# Shaping a nanobody against MJ1128

Tryptophan, with its broad ring and hydrogen-bonding nitrogen, is the most distinctive residue on a mostly helical patch of our target, the uncharacterized protein MJ1128 from Methanocaldococcus jannaschii. Nothing here is measured: all structures and binding effects are computational predictions.

Target sequence: SQPLYSENPVIQYFKNPKPFTVENVNMPVTYYGTICGKYIGYQITPHNVNEEARKCFYKYFKLKDKNPKEAERYLKRGLFLTEYLISQADKETAEVDEKNITFIVWRYNFEFPLYNLSKGWRGALCQAGCLKTLYLAYEATGDERYLNYANLAINAFKVPVEKGGLLKIRIYKNKSYYWFPEYASENPPYVLNGFITATLWIGDFGNKTGNADALYLYKEGLKSIKTFLPMYDAGDWSYYDALGHRCNKHYEHLHRLQMLWLYNKTGDEIYLKYYKKWRE

Starting nanobody sequence: EVQLLESGGGEVQPGGSLRLSCAASGFTFSDYAISWYRQAPGKQREWVSTITSGGDTNYAESVKGRFTISRDNAKNTLYLQMSSLRAEDTAVYYCAAPSSYDELWEYFTSGSGFDYWGQGTLVTVKP

In silico complex, binder last:
Amino acid sequence: SQPLYSENPVIQYFKNPKPFTVENVNMPVTYYGTICGKYIGYQITPHNVNEEARKCFYKYFKLKDKNPKEAERYLKRGLFLTEYLISQADKETAEVDEKNITFIVWRYNFEFPLYNLSKGWRGALCQAGCLKTLYLAYEATGDERYLNYANLAINAFKVPVEKGGLLKIRIYKNKSYYWFPEYASENPPYVLNGFITATLWIGDFGNKTGNADALYLYKEGLKSIKTFLPMYDAGDWSYYDALGHRCNKHYEHLHRLQMLWLYNKTGDEIYLKYYKKWRE
Amino acid sequence: EVQLLESGGGEVQPGGSLRLSCAASGFTFSDYAISWYRQAPGKQREWVSTITSGGDTNYAESVKGRFTISRDNAKNTLYLQMSSLRAEDTAVYYCAAPSSYDELWEYFTSGSGFDYWGQGTLVTVKP
């Protein structure tokens, strides 16, 4: 009854109880406690950092014409966190279809025993969040360096998981489909909400920049969402992953929001069907 | 600040027609896909129709052939022409400009509500 982000106090434990300010340099942390007998403890993760950075940029954009002084404080914080993410990215090159692809990737610097992940694991939701953060930094500043890093980040989705990237091929009825796993491994649990979000953020990046690879990956991701969606149907609820774990109320709500968004975006009635079928 | 203001609702006999309008401000209207949604009493809000920035239209199956969405970019206005109205079309109709998945994600992660919907306009089809 507990997906990773529901009522788990570990994830929310280190929200700073003091007001968040630009002068008070805090790093967002997640408390993982002990997982399957292994103490993981307090961790700074690229996911929590990119989430905080995006919140800062959204506040900057909301306030910049109304309260420029306060907006500038959020801009400085967002950019600081973005520079931290850039400093932590691993630049890699992999050969795919006889072509070298250079990409950047963000890694979790601890093991995650729940999904049997060794230190250095990566995930598509985190990656897409960093991609979005880089684009927001570019949008806020006009500094093309951020766009250049975003183009390198998108390349990770073109590289198979087996070669250090974030592309997993999923087979259904003898056809190959693209998947961007939130927990990247040779046999991932295929968590649905993270795949949908990564696909949509890749598409947003492609639409805003004209990046042809992002637009192609978005198109392929949308095909996979439609194709695999029935596997996540548990009747009047939905499954969190392909392993049969039912969503808690929090993630069921997210799935319903995602279904309505996809229906609005594509017009495909399969999404409205599941929106109506899945309760929360 | 994005603002969407619906108008044109009212009472109508079955088989009748109404034209809804949605006045938009606070963004470059012509760049966005814009949608109509409706919510009947005690029901969840449901999508009705979308028109893209390029003019492509999509409709919920329940209204296809009876409703026509259109836009006038010079007036920053979205329209929904409704004909052959039925009792099940009774609802409050909303326009929305869901131009960003980011708003959905921020709602989920921060717990804030959706604030980009207008107040709506009530359409009542008499029995």

The binder is a single antibody domain whose framework carries the loops CDR1, CDR2 and CDR3. Residues are numbered sequentially along each chain, not by an antibody scheme.

## 1. F114H

Problem: How does the starting design fare when CDR3 Phe114 becomes a more polar histidine?

Solution: The prediction is essentially unchanged, and Phe114 stays. Neither version can be placed reliably on the target, so there are no contacts to compare.

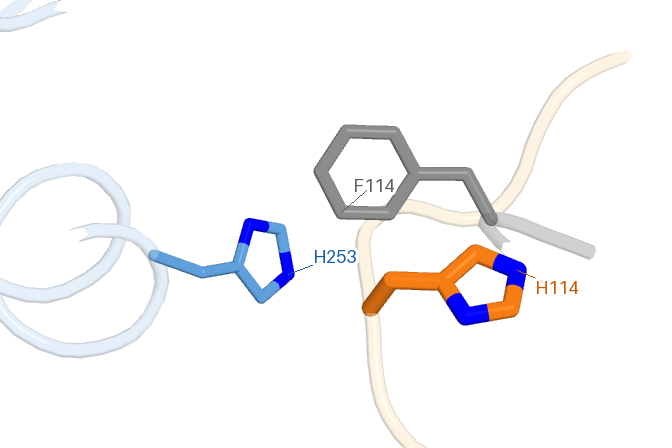
F114H near target His253, with the old binder laid onto the new pose, the old side chain gray, the new one orange and the target's residues blue. Here and below, any dashes link polar atoms that lie close in one sampled model; only those that persist from model to model count as bonds in the text.

## 2. G113P

Problem: What happens when proline replaces the neighboring Gly113 in CDR3?

Solution: The mutant comes out behind in the prediction and is dropped. Proline restricts a backbone that glycine leaves flexible, but with no dependable pose for either design, the cause remains unknown.

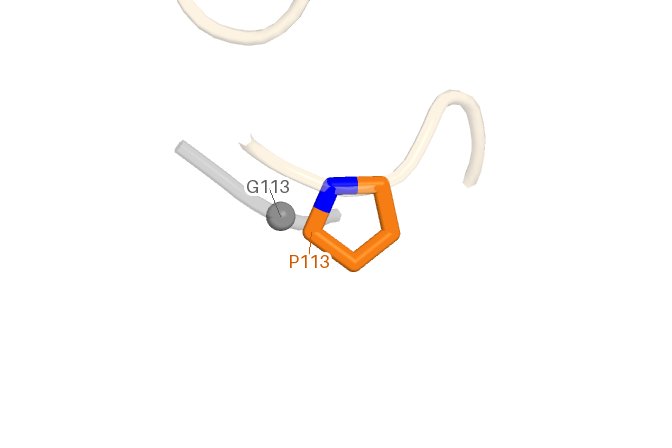
G113P, with no target residue close enough to be drawn.

## 3. S99L, S110Q and F114H

Problem: What follows when CDR3 takes leucine at 99, glutamine at 110 and histidine at 114?

Solution: A predicted gain makes this the best design so far, and all three changes carry forward. The binder now has a credible pose, with its Gln110 against target Lys55. Glutamine's longer reach may suit that lysine. Binder Leu99 and His114 make no consistent contact. F114H was neutral alone, and no single change can be credited here.

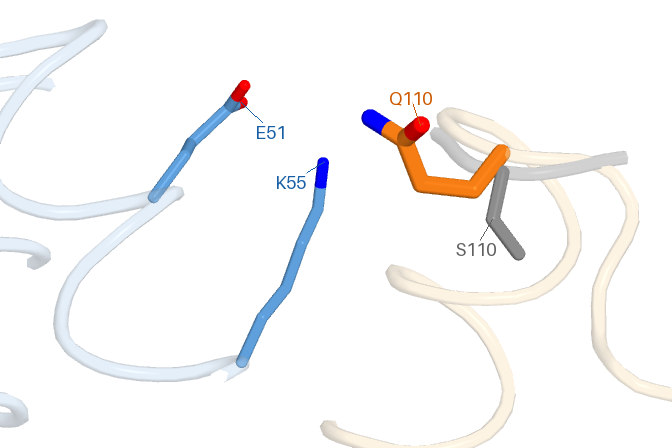
S110Q with target Glu51 and Lys55.

## 4. K64Q, P98E and G113P

Problem: Framework Lys64 becomes glutamine, while CDR3 receives glutamate at 98 and proline at 113. What is the net effect?

Solution: The calculation disfavors this mutant. In the best design so far, binder Lys64 lies near the similarly charged target Lys276, binder Pro98 rests on target Trp261, and binder Gly113 has no regular partner. The mutant removes the possible repulsion but no longer settles into a reliable pose. Its changes cannot be judged separately, and none is kept.

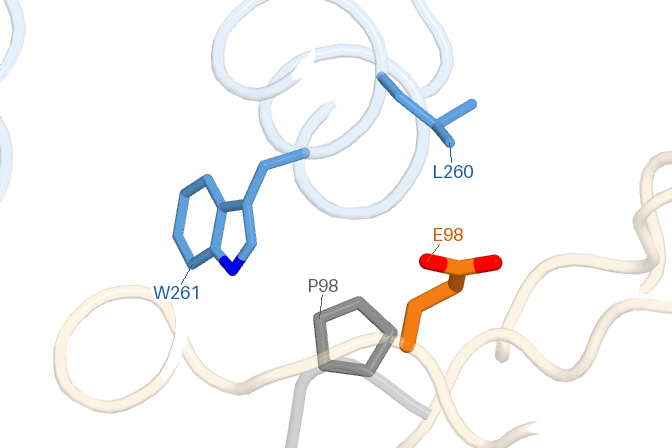
P98E with target Leu260 and Trp261.

## 5. S53E, P98D, Q110S and S112T

Problem: How does glutamate at CDR2 position 53 combine with aspartate at 98, serine at 110 and threonine at 112 in CDR3?

Solution: The result is a slight predicted loss, so the set is dropped. Binder Asp98 gives up proline's packing on target Trp261 and only grazes Asn264, while binder Ser110 scarcely reaches target Lys55. Binder positions 53 and 112 remain without steady partners.

Elsewhere, binder Ala33, Trp47 and Thr52 lose their packing, but binder Tyr37 and Gln44 meet target Leu260 and Arg256, respectively. That exchange may soften the loss.

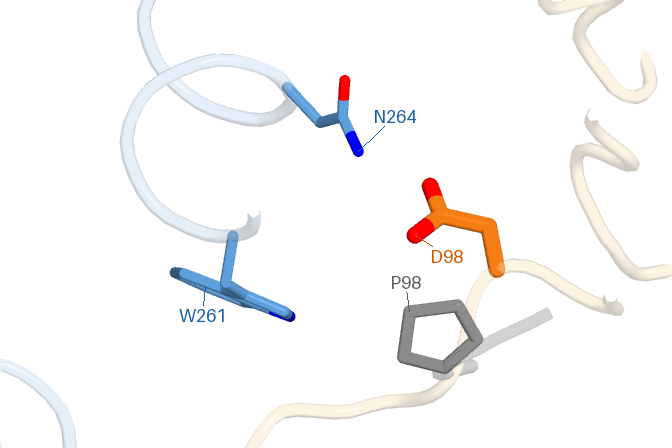
P98D with target Trp261 and Asn264.

## 6. S53E, P98D and G113P

Problem: What if the same acidic changes in CDR2 and CDR3 accompany proline at 113?

Solution: This mutant is disfavored by the calculation and set aside. The pose shifts, and binder Pro113 lies against target His253, with a backbone hydrogen bond between them. Binder Glu53 has no steady partner, and position 98 loses its contact with target Trp261. New framework contacts appear as binder Ala33, Trp47 and Thr52 lose theirs. An attractive local contact can evidently come with a poorer overall prediction.

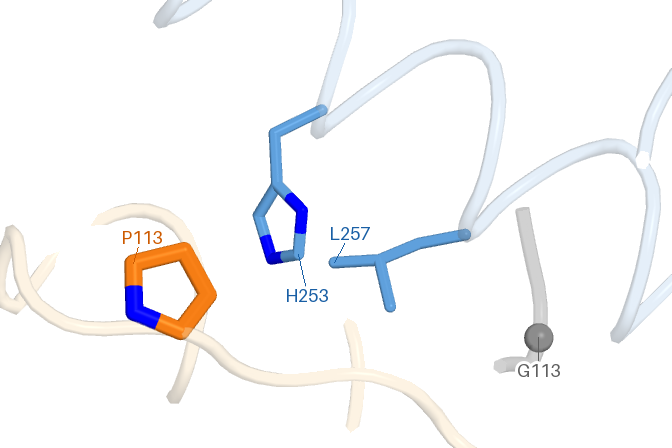
G113P with target His253 and Leu257, the old binder laid onto the new pose.

## 7. G113P

Problem: What does the CDR3 change G113P do alone in the best design so far?

Solution: The two designs come out about level in the prediction, and Gly113 stays. Neither residue holds a target contact. Binder Tyr37, Gln44 and Asn58 gain contacts, while Thr52, Pro98 and Asp102 lose some. Proline's effect here seems to depend on context, and it is unlikely to explain mutants 4 and 6 by itself.

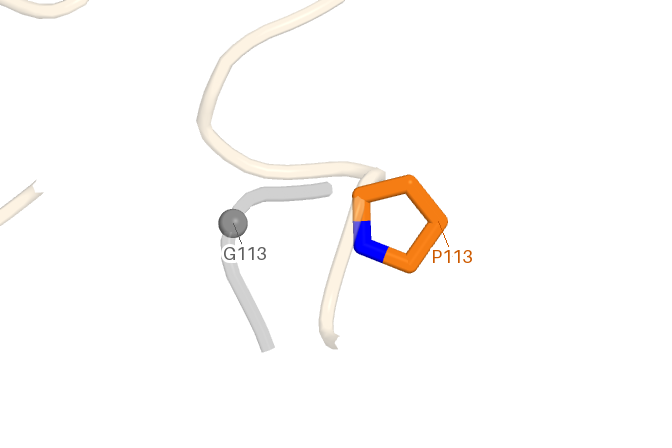
G113P, with no target residue near enough to show.

## 8. Y32W and P98E

Problem: How does a larger ring at CDR1 position 32 fare alongside glutamate at CDR3 position 98?

Solution: The pair brings a predicted loss and is not kept. Binder Trp32, like the tyrosine before it, finds no lasting contact. Binder Glu98 trades proline's packing on target Trp261 for packing and a hydrogen bond with target Asn264. Meanwhile, binder Ala33 loses that asparagine, and binder Thr52 and Asp102 also lose contacts. These costs may outweigh the additions, though neither change is isolated.

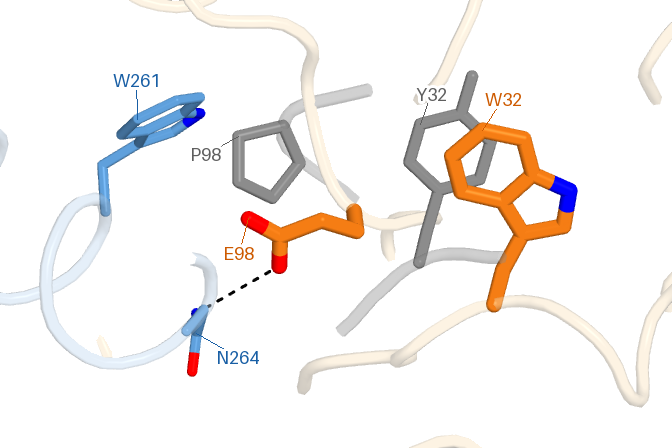
P98E and Y32W with target Trp261 and Asn264.

## 9. D31S, D56N and A97K

Problem: CDR1 Asp31 becomes serine, CDR2 Asp56 becomes asparagine and CDR3 Ala97 becomes lysine. What does this shift toward positive charge do?

Solution: It gives a large predicted gain, and the mutant becomes the best design so far. Where binder Asp56 only brushed target Tyr263, Asn56 hydrogen-bonds to the backbone of target Gly267. Its amide can donate a hydrogen bond, which a charged aspartate cannot. Binder positions 31 and 97 have no steady contacts before or after.

Binder Leu99 also gains a backbone hydrogen bond to target Trp261, and binder Lys64 no longer sits close to target Lys276, although binder Trp47 and Pro98 lose packing. Altered charge or seating may contribute, and the credit belongs to the set.

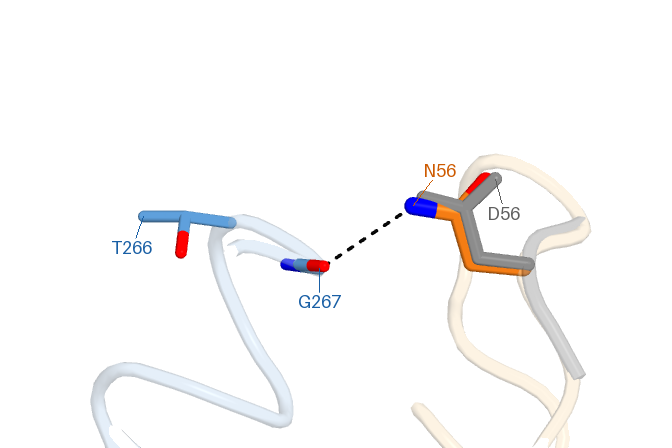
D56N with target Thr266 and Gly267, the old binder laid onto the new pose.

## 10. N56S

Problem: What happens when the new CDR2 asparagine shrinks to serine?

Solution: The calculation sees little difference, and Asn56 is retained. Binder Ser56 loses the hydrogen bond and only skims target Gly267, while binder Tyr101 gains packing against target Trp201. Either that bond matters little or the new packing offsets it.

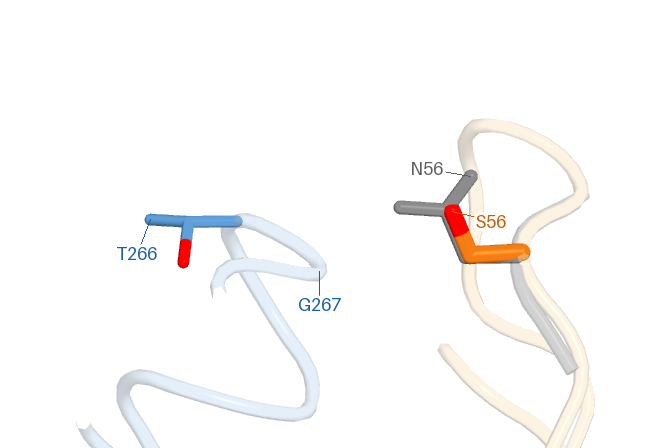
N56S with target Thr266 and Gly267.

## 11. P98E

Problem: How does glutamate at CDR3 position 98 fare as the only change?

Solution: It comes out behind in the prediction, so Pro98 stays. In this background the proline only brushes target Asn264, and glutamate makes similarly faint contact with target Leu260 and Asn264. Binder Asn58 gains a hydrogen bond to target Tyr263, but binder Lys64 again approaches target Lys276.

The direct contacts explain little. Since every mutant with an acid at 98 loses ground, proline may help shape the loop, or negative charge may be unwelcome there.

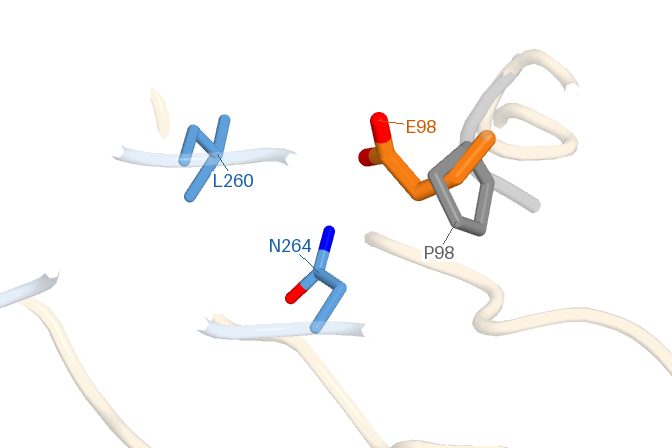
P98E with target Leu260 and Asn264.

## 12. S53E and N56S

Problem: What results from pairing glutamate at 53 with serine at 56 in CDR2?

Solution: The calculation favors the pair, making this the best design so far. Binder Ser53 hardly reached target Asn264 and Lys265, whereas the longer, negative Glu53 lies along Lys265 and forms a salt bridge with it. As in mutant 10, binder Ser56 gives up its hydrogen bond and binder Tyr101 meets target Trp201.

Because N56S alone was neutral, Glu53 probably supplies the gain. In mutants 5 and 6, among different changes, the same glutamate found no partner.

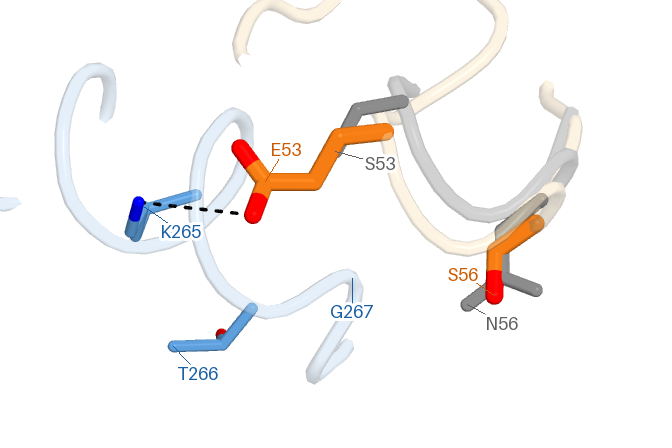
S53E and N56S with target Lys265, Thr266 and Gly267.

## 13. Y107S

Problem: What is the effect of exchanging CDR3 Tyr107 for a small serine?

Solution: A predicted loss follows, and the tyrosine stays. Its ring rests on target Leu257, whereas serine makes no steady contact. Binder Leu99 also loses its backbone hydrogen bond, and binder Tyr101 its packing on target Trp201. New contacts from binder Thr50 and Asn58 appear not to compensate. The ring probably both covers the nonpolar leucine and helps seat the loop.

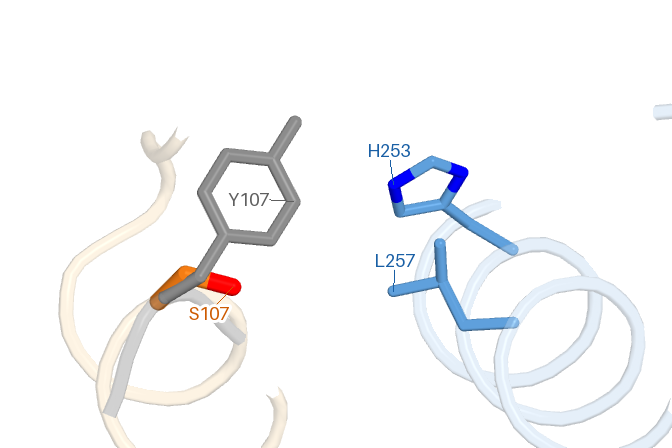
Y107S with target His253 and Leu257.

## 14. W105Q and E106V

Problem: How does CDR3 respond when Trp105 becomes glutamine and Glu106 becomes valine?

Solution: The mutant falls far behind in the prediction and is discarded. Binder Trp105 had nestled among target Leu125, Thr197, Trp201 and Leu254, with binder Glu106 against target Tyr58. Now no trustworthy pose remains. Removing a large ring from a mostly nonpolar pocket is a plausible cause, but its effect cannot be separated from that of E106V.

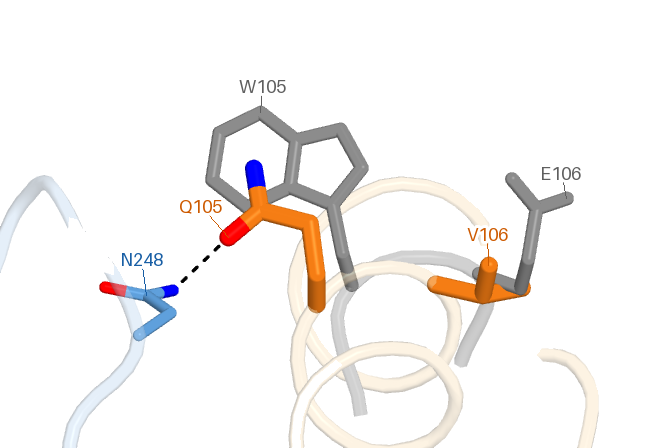
W105Q and E106V with target Asn248, the old binder laid onto the new pose.

## What this target wants from a binder

Mutant 12 is the overall best, far ahead of the start in the prediction, with a moderately confident interface. Relative to the start it carries D31S, S53E, D56S, A97K, S99L, S110Q and F114H.

Final sequence: EVQLLESGGGEVQPGGSLRLSCAASGFTFSSYAISWYRQAPGKQREWVSTITEGGSTNYAESVKGRFTISRDNAKNTLYLQMSSLRAEDTAVYYCAKPLSYDELWEYFTQGSGHDYWGQGTLVTVKP

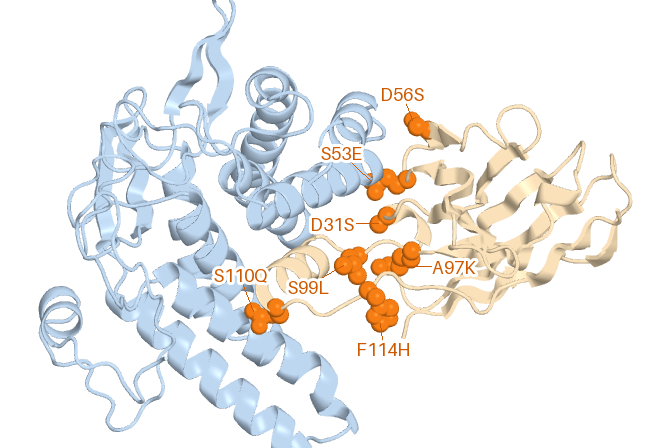
The whole final complex, with the target pale blue, the binder pale orange and side chains that differ from the start as orange spheres.

The predictions favor a CDR3 that lays large aromatic and nonpolar side chains against the target's helices. Binder Tyr101, Leu104 and Trp105 cover the region around target Trp201 and Trp261, with Tyr101 also hydrogen-bonding to target Thr197 and Gln258. Binder Tyr107 covers target Leu257, and binder Phe108 meets target His250, Tyr251 and Leu254. Of these binder residues, only Tyr107 was tested alone.

Around that core, the models favor polar partners for the target's lysines: binder Glu53 for Lys265, binder Gln110 for Lys55, and the untested binder Asp102 for Lys132, despite nearby target Asp204. Binder Leu99 contributes a backbone hydrogen bond, and position 56 accepts asparagine or serine.

The predictions disfavor replacing binder Pro98 with an acid, shrinking Tyr107 to serine, or exchanging Trp105 and Glu106 together for glutamine and valine. Proline at binder position 113 offers no predicted advantage.